Engineer: The target is a bacterial cyclophilin-like domain-containing protein: MKIKISIEGGDVLTATMEDNSAARDFVSLLPITLEMNDFAGTEKAAGSLPKNLSTEDAPQGHKPEAGDLAHYAPWNNLAAFYKADKYAGGLVLLGRIDGDPSALDIAYSITVTIEQLN

The starting nanobody, numbered sequentially along its chain, is: QVQLQESGGGTVQPGGSLKLSCSAAPEITSSINSMGWFRQAPGQEREFVAGISWSDSYTYYADSVKGRFTISRDNAMNAVYLQMNSVKAEDTAVYYCAATVLWTTGGIIILRMYWGQGTQVTVSS

Structure prediction before any mutation:
Amino acid sequence: MKIKISIEGGDVLTATMEDNSAARDFVSLLPITLEMNDFAGTEKAAGSLPKNLSTEDAPQGHKPEAGDLAHYAPWNNLAAFYKADKYAGGLVLLGRIDGDPSALDIAYSITVTIEQLN
Amino acid sequence: QVQLQESGGGTVQPGGSLKLSCSAAPEITSSINSMGWFRQAPGQEREFVAGISWSDSYTYYADSVKGRFTISRDNAMNAVYLQMNSVKAEDTAVYYCAATVLWTTGGIIILRMYWGQGTQVTVSS
């Protein structure tokens, strides 16, 4: 499963989604437009999603790497990492950006539209 | 325009209690998806504290505050509260109210975040 991530006024990225419950639930929300804030200089993060994503098959946490798309279950959001960060409990890998995530390495908030590609 | 307004910050002794409040402006209240609290200590990154879903009142907590903090809401006031009990020195931070606002345009879900200006909580012995 692939998705397209269109940055308003910027690049278009694609990502390959994981085969897990949270990733399938996230894909079911598409198309979606998200305002994403910069956090820690490592990620863009959105607000809480309109439904809870199932984490029944998820490990306890994840150590994010550059290019990871993740769900932070305690806030029920989407985060897109452009740099690695520390292990976080409750973080669930949803997918990975295909190629270079550096288009996300912008100090200010961005708006993205995400849609299925097949 | 102020969309979220925090109150209740102050100084509290270790082991004490404090209650924070945040109210949403009428302009966004019909579109609120969730509200919550984040905090940022000096030299630290902003971190999630607690959240509550508007549709079913499901609550979320960071591990560091579970069992000590309680988030609640007031439907009539479109407000959220953070009851802080058994506070520790590590709870010293600026606490920010956040709201996730959602609507649909042309079959696309639109999700935005609003932030309050923050309220200081200081735990000192």

How does it sit?

Analyst: The structures and changes in binding described here are all predictions, not measurements. CDR3 runs along a target strand, with binder I109 and L111 forming backbone hydrogen bonds to target P31, T33 and E35. In CDR1, N33 bonds to the backbone of target S48 and L49, while framework F38 and F48 lie against target W75. This design is the first template, the running best on which each round builds.

Engineer: What does I108V+L111V do?

Analyst: It is predicted to be tolerated, and the template stays. Both CDR3 side chains shrink but remain hydrophobic. V108 still covers target P31 and I32, while V111 keeps its backbone bonds and trades contact with target L49 for I32.

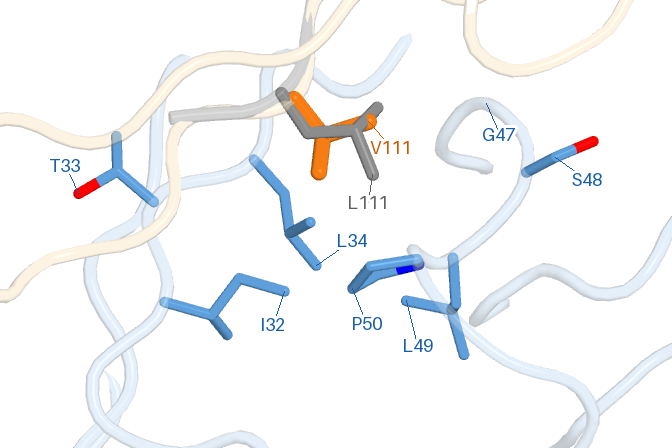
L111V beside target I32, L34 and L49, with the old side chain gray, the new one orange and target residues blue. Dashes in these pictures mark polar contacts in a single prediction; the text counts only contacts that most of the models share.

Engineer: And S34N+L102P?

Analyst: This pair is predicted to be severely damaging. S34 in CDR1 only grazes target S48 and W75, and L102 in CDR3 rests on target P50. The mutant has no reliable placement, so its contacts offer no explanation, though proline may distort the loop.

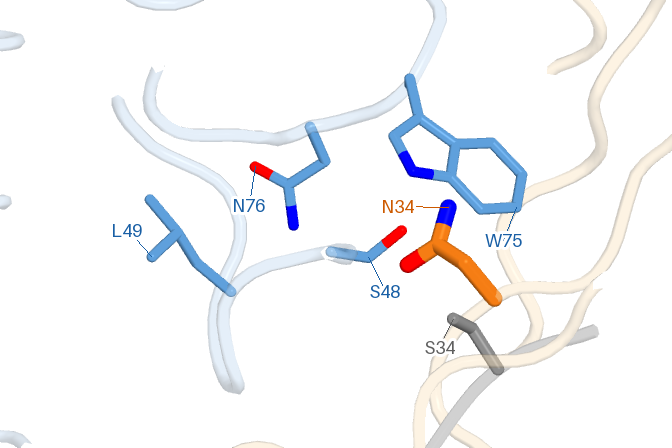
S34N near target S48 and W75.

Engineer: What about S34D+G36N+I109V?

Analyst: Binding is less likely, by the model. D34 meets target S48, and N36 in CDR1 makes little contact. The shorter V109 loses its packing on target I32 and P50 and its backbone bond to P31, which may loosen CDR3, though no mutation is isolated.

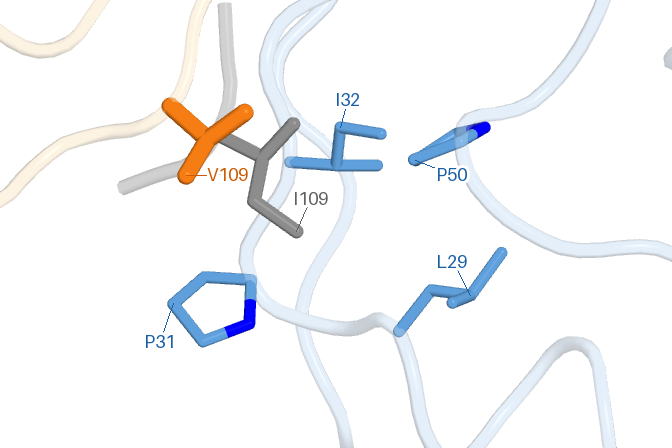
I109V among target P31, I32 and P50.

Engineer: How does G107E+I108S fare?

Analyst: It is predicted to impair binding. Position 107 in CDR3 skims target P31 either way. Small, polar S108 gives up isoleucine's cover of target P31 and I32, and binder I109 again loses its bond to P31, suggesting that the strand pairing frays.

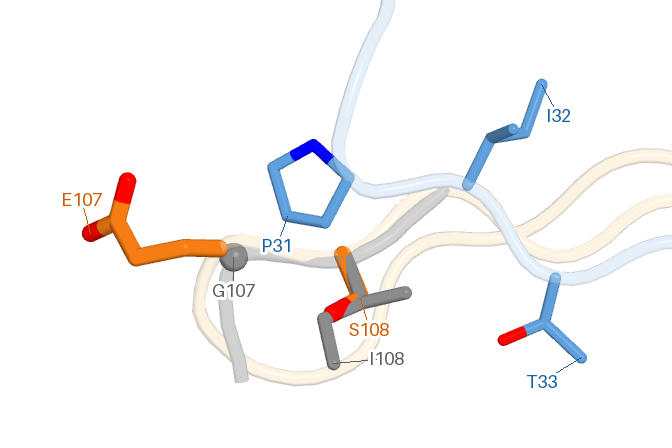
I108S and G107E beside target P31 and I32.

Engineer: What happens with N33S+M35T in CDR1?

Analyst: The model predicts about the same binding, so the template is unchanged. S33 drops the bonds to target S48 and L49, and position 35 remains only loosely near target W75. Those asparagine bonds appear dispensable here.

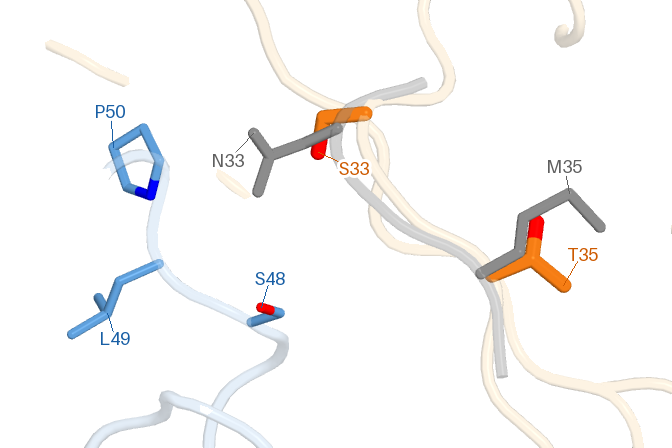
N33S and M35T, shown with target S48, L49 and P50.

Engineer: And N33L+I110V?

Analyst: A large loss of binding is predicted. L33 replaces the hydrogen bonds with packing on target P50, while V110 in CDR3 still touches target T33. Binder I109 loses its contact with P50 and its bond to target P31, so leucine may be displacing CDR3.

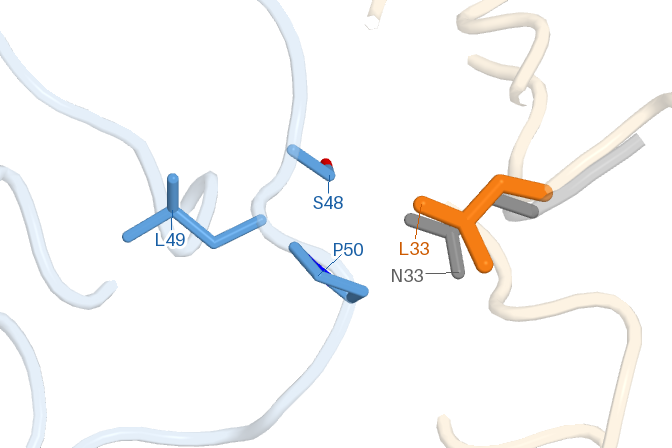
N33L beside target S48, L49 and P50.

Engineer: What of Y58L+I108V+I110L?

Analyst: The combination is predicted to be damaging. Position 58 in CDR2 loses a faint contact with target N52, and L110 stays on target T33. This time V108 slips off target I32, and binder I109's bond to P31 goes. Since I108V appeared in a tolerated pair, its effect may depend on its neighbours.

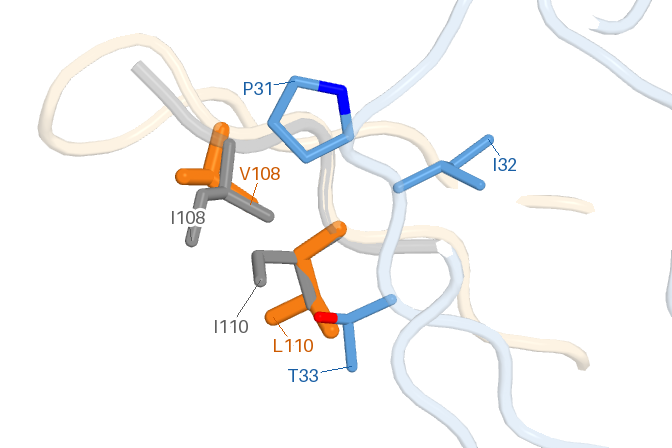
I108V and I110L along target P31, I32 and T33.

Engineer: What does N33F+Y60L give?

Analyst: A design far less likely to bind, by the model. It removes N33's bonding amide and the CDR2 tyrosine that bonds to target N52 and lies against P74 and N76. No dependable pose emerges, and either mutation could be responsible.

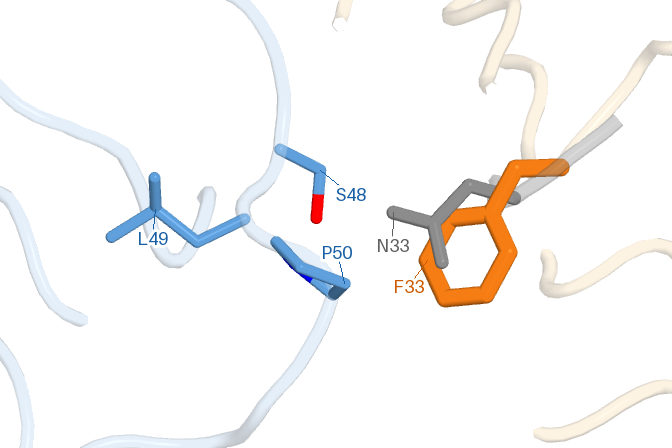
N33F near target S48, L49 and P50.

Engineer: And N33S+L111Y+R112E?

Analyst: These are predicted to impair binding severely, leaving the pose uncertain. N33S was tolerated earlier, which points toward the CDR3 pair. Tyrosine may be too large for leucine's place among target L34, G47 and L49, and E112 replaces a positive charge with a negative one near target E35.

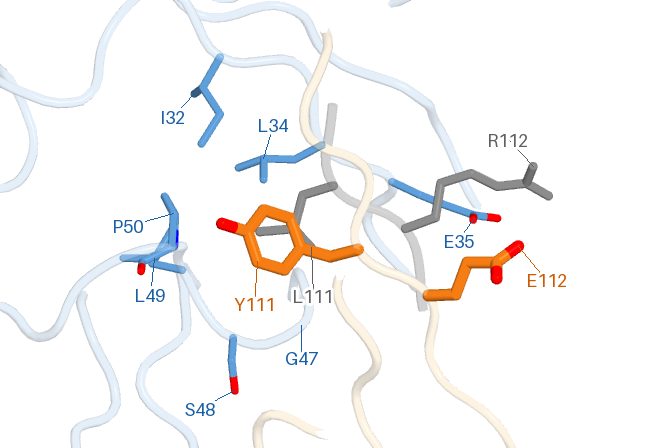
L111Y and R112E near target L34, E35 and L49.

Engineer: How about L102V+L111V?

Analyst: This is predicted to be advantageous and becomes the template. V102 keeps the contact with target P50, and V111 sits against target I32, L34 and G47 with its backbone bonds intact. Binder I109 now reaches target L29, and binder M113 meets target W75. Two shorter side chains may let CDR3 settle more closely.

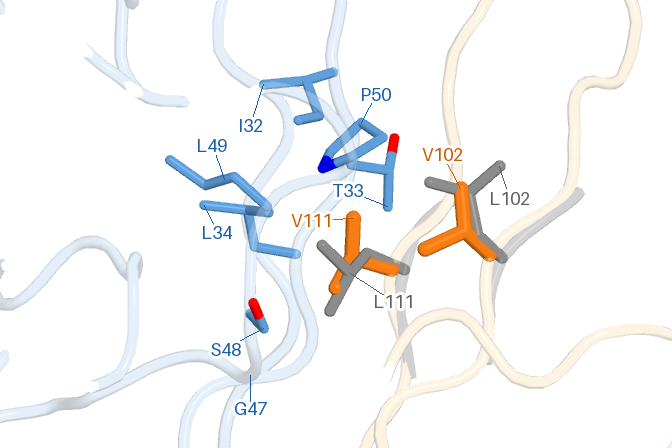
L111V and L102V among target I32, L34, G47 and P50.

Engineer: What follows from G36F+I108T?

Analyst: Weaker binding is predicted. T108 retains target P31 and I32, and F36 adds packing on target G47, S48 and W75. However, binder N33 loses its bond to S48, V102 leaves target P50 and V111 leaves G47. The ring may be wedging the surfaces apart.

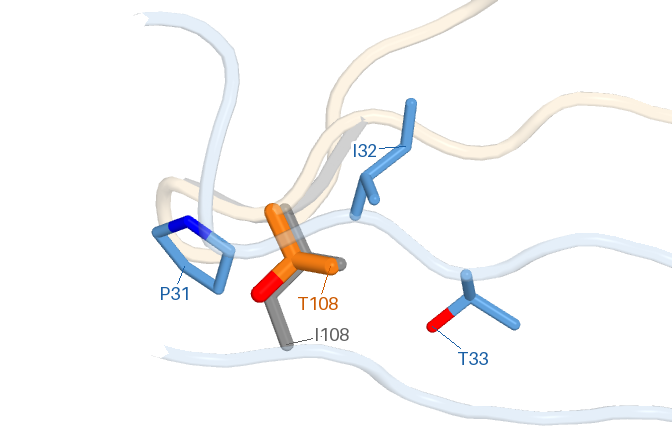
I108T beside target P31 and I32.

Engineer: And N33L+V111L?

Analyst: The model finds this much less likely to bind. Both leucines press on target L49 and P50, while binder V102 loses P50 and I109 loses target L29. With leucine at 33 in a second heavy loss, crowding around P50 is a plausible cause.

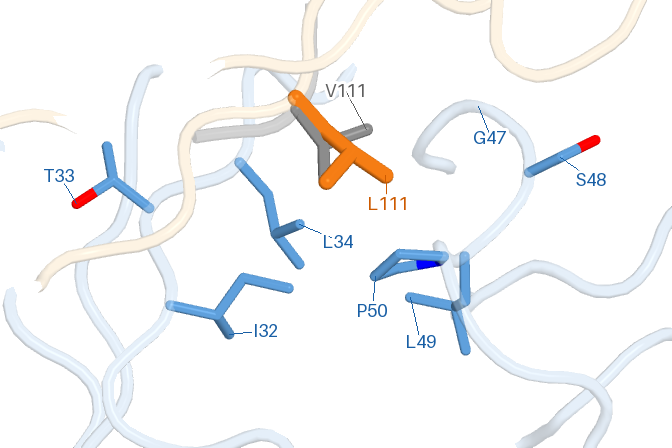
V111L among target I32, L34, L49 and P50.

Engineer: What about S53R+I108T+M113E?

Analyst: The set is predicted to be tolerated, without replacing the template. In CDR2, R53 bonds to target N52, where serine had no steady contact. T108 keeps its packing, and E113 in CDR3 exchanges contact with target W75 for a bond to N37. The contacts don't explain why the new bonds bring no gain.

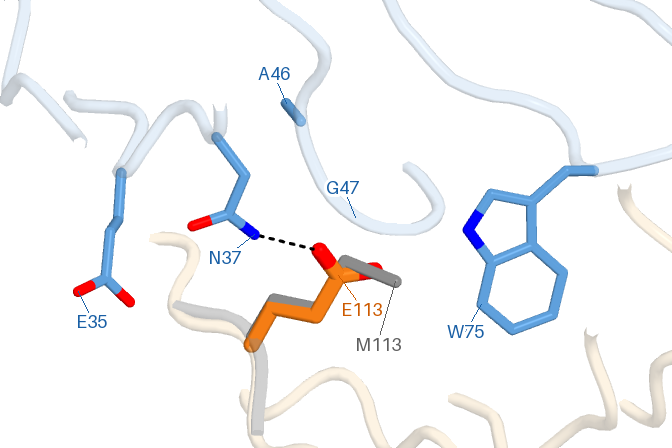
M113E near target E35, N37 and W75.

Engineer: What does T100S+M113E do?

Analyst: It is predicted to improve binding, and both mutations enter the template. S100 in CDR3 preserves threonine's contacts with target G47 and S48. E113 now hydrogen-bonds to both target N37 and W75, which methionine's side chain did not, although the backbone bond to target E35 goes, as does binder W115's contact with target F39. The smaller serine may make room for this arrangement.

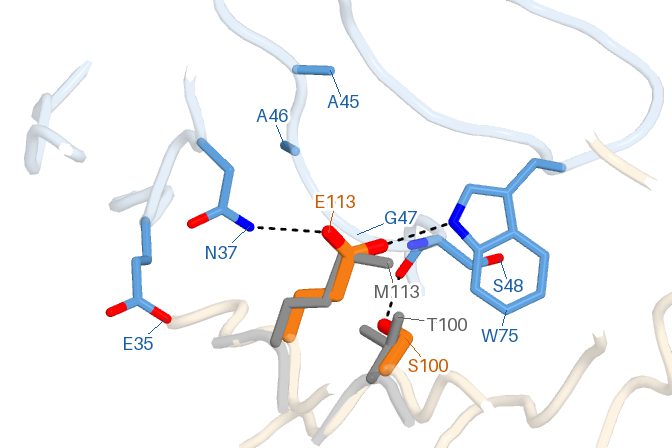
M113E and T100S beside target N37, G47, S48 and W75.

Engineer: And S34A+S53R+Y58S?

Analyst: Binding becomes more likely, by the model, making this the new template. A34 stays against target W75 but gives up a bond to S48, and position 58 has no steady contact before or after. R53 reaches target N52, the backbone of A73 and P74, and N76. Arginine's length and multiple donors suit that loop, but S53R was also in a neutral round, so the accompanying mutations may matter.

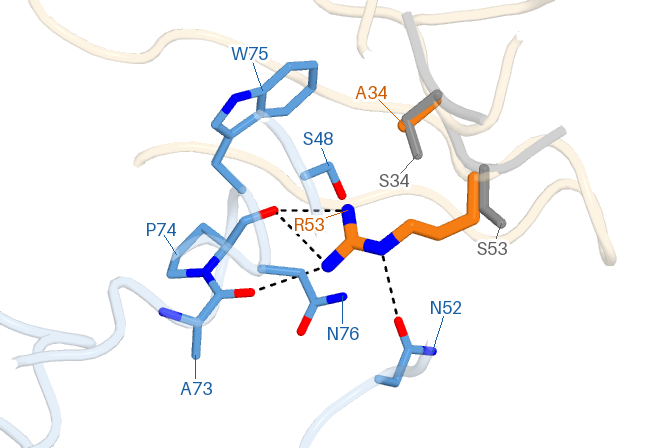
S53R and S34A near target N52, A73, P74 and W75.

Engineer: How does S31N+R53W compare?

Analyst: It is predicted to be damaging. Position 31 in CDR1 stays clear of the target. W53 lies against target W75 and N76 but forfeits arginine's hydrogen bonds, and binder Y60 leaves target P74. Aromatic packing seems a poor substitute for those polar contacts.

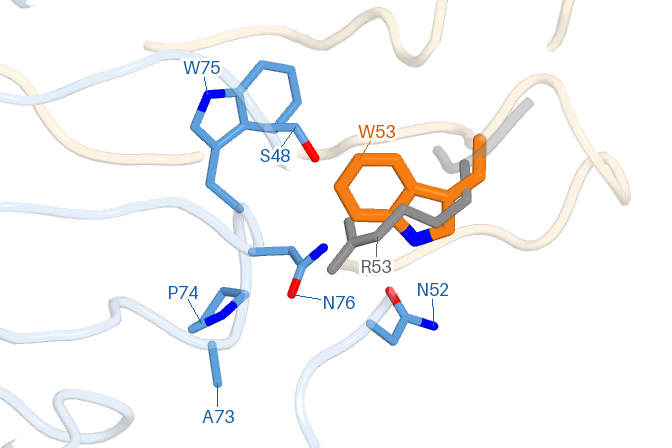
R53W beside target N52, P74, W75 and N76.

Engineer: And V111I+R112K?

Analyst: Predicted binding hardly changes, and the template stands. I111 keeps valine's contacts and adds target L49. K112 still touches target E35 but loses arginine's salt bridge. The effects may each be small, or may cancel.

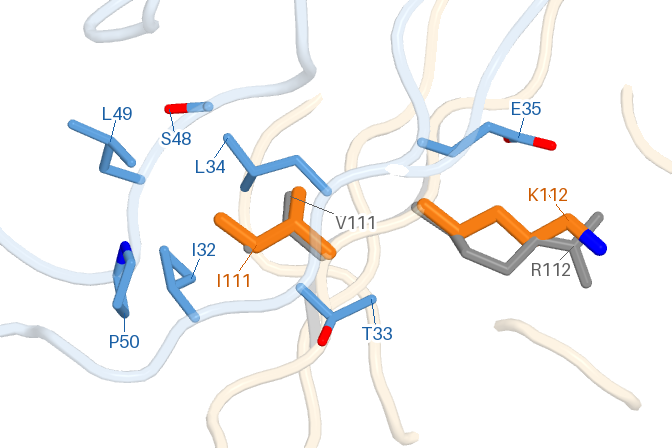
V111I and R112K near target L34, E35 and L49.

Engineer: Which design is best overall?

Analyst: The one carrying S34A+S53R+Y58S+T100S+L102V+L111V+M113E, which has a confidently modelled interface and is predicted to bind far better than the start.

Its sequence is: QVQLQESGGGTVQPGGSLKLSCSAAPEITSSINAMGWFRQAPGQEREFVAGIRWSDSSTYYADSVKGRFTISRDNAMNAVYLQMNSVKAEDTAVYYCAASVVWTTGGIIIVREYWGQGTQVTVSS

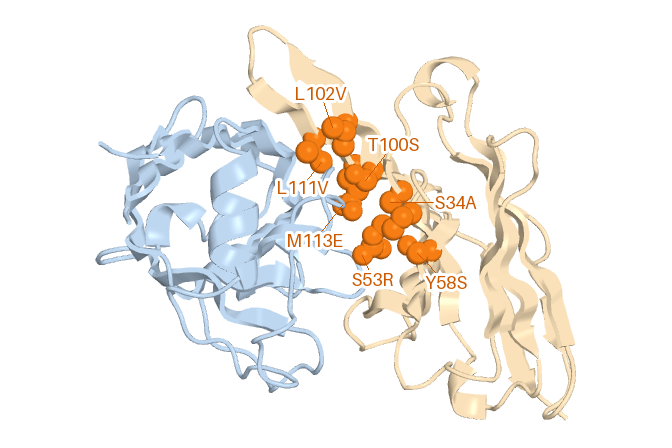
The final complex, with the target pale blue, the binder pale orange and side chains that differ from the start as orange spheres.

Engineer: So what does this target want from a binder?

Analyst: The predictions favor a CDR3 whose backbone pairs with target P31, T33 and E35, supported by isoleucines at binder 108 and 109 and compact hydrophobic residues at 102 and 111. Around target W75, they favor framework F38 and F48, though these were never varied, with alanine at 34 and glutamate at 113 alongside serine at 100. Arginine at 53 suits the acceptors on target N52, A73 and P74, and position 33 does best small and polar.

Judging mostly from combined mutations, the predictions disfavor bulky hydrophobic residues at 33, aromatic rings at 36, 53 or 111, proline at 102, a negative charge at 112, and shortened side chains that let CDR3 lift away from target P31.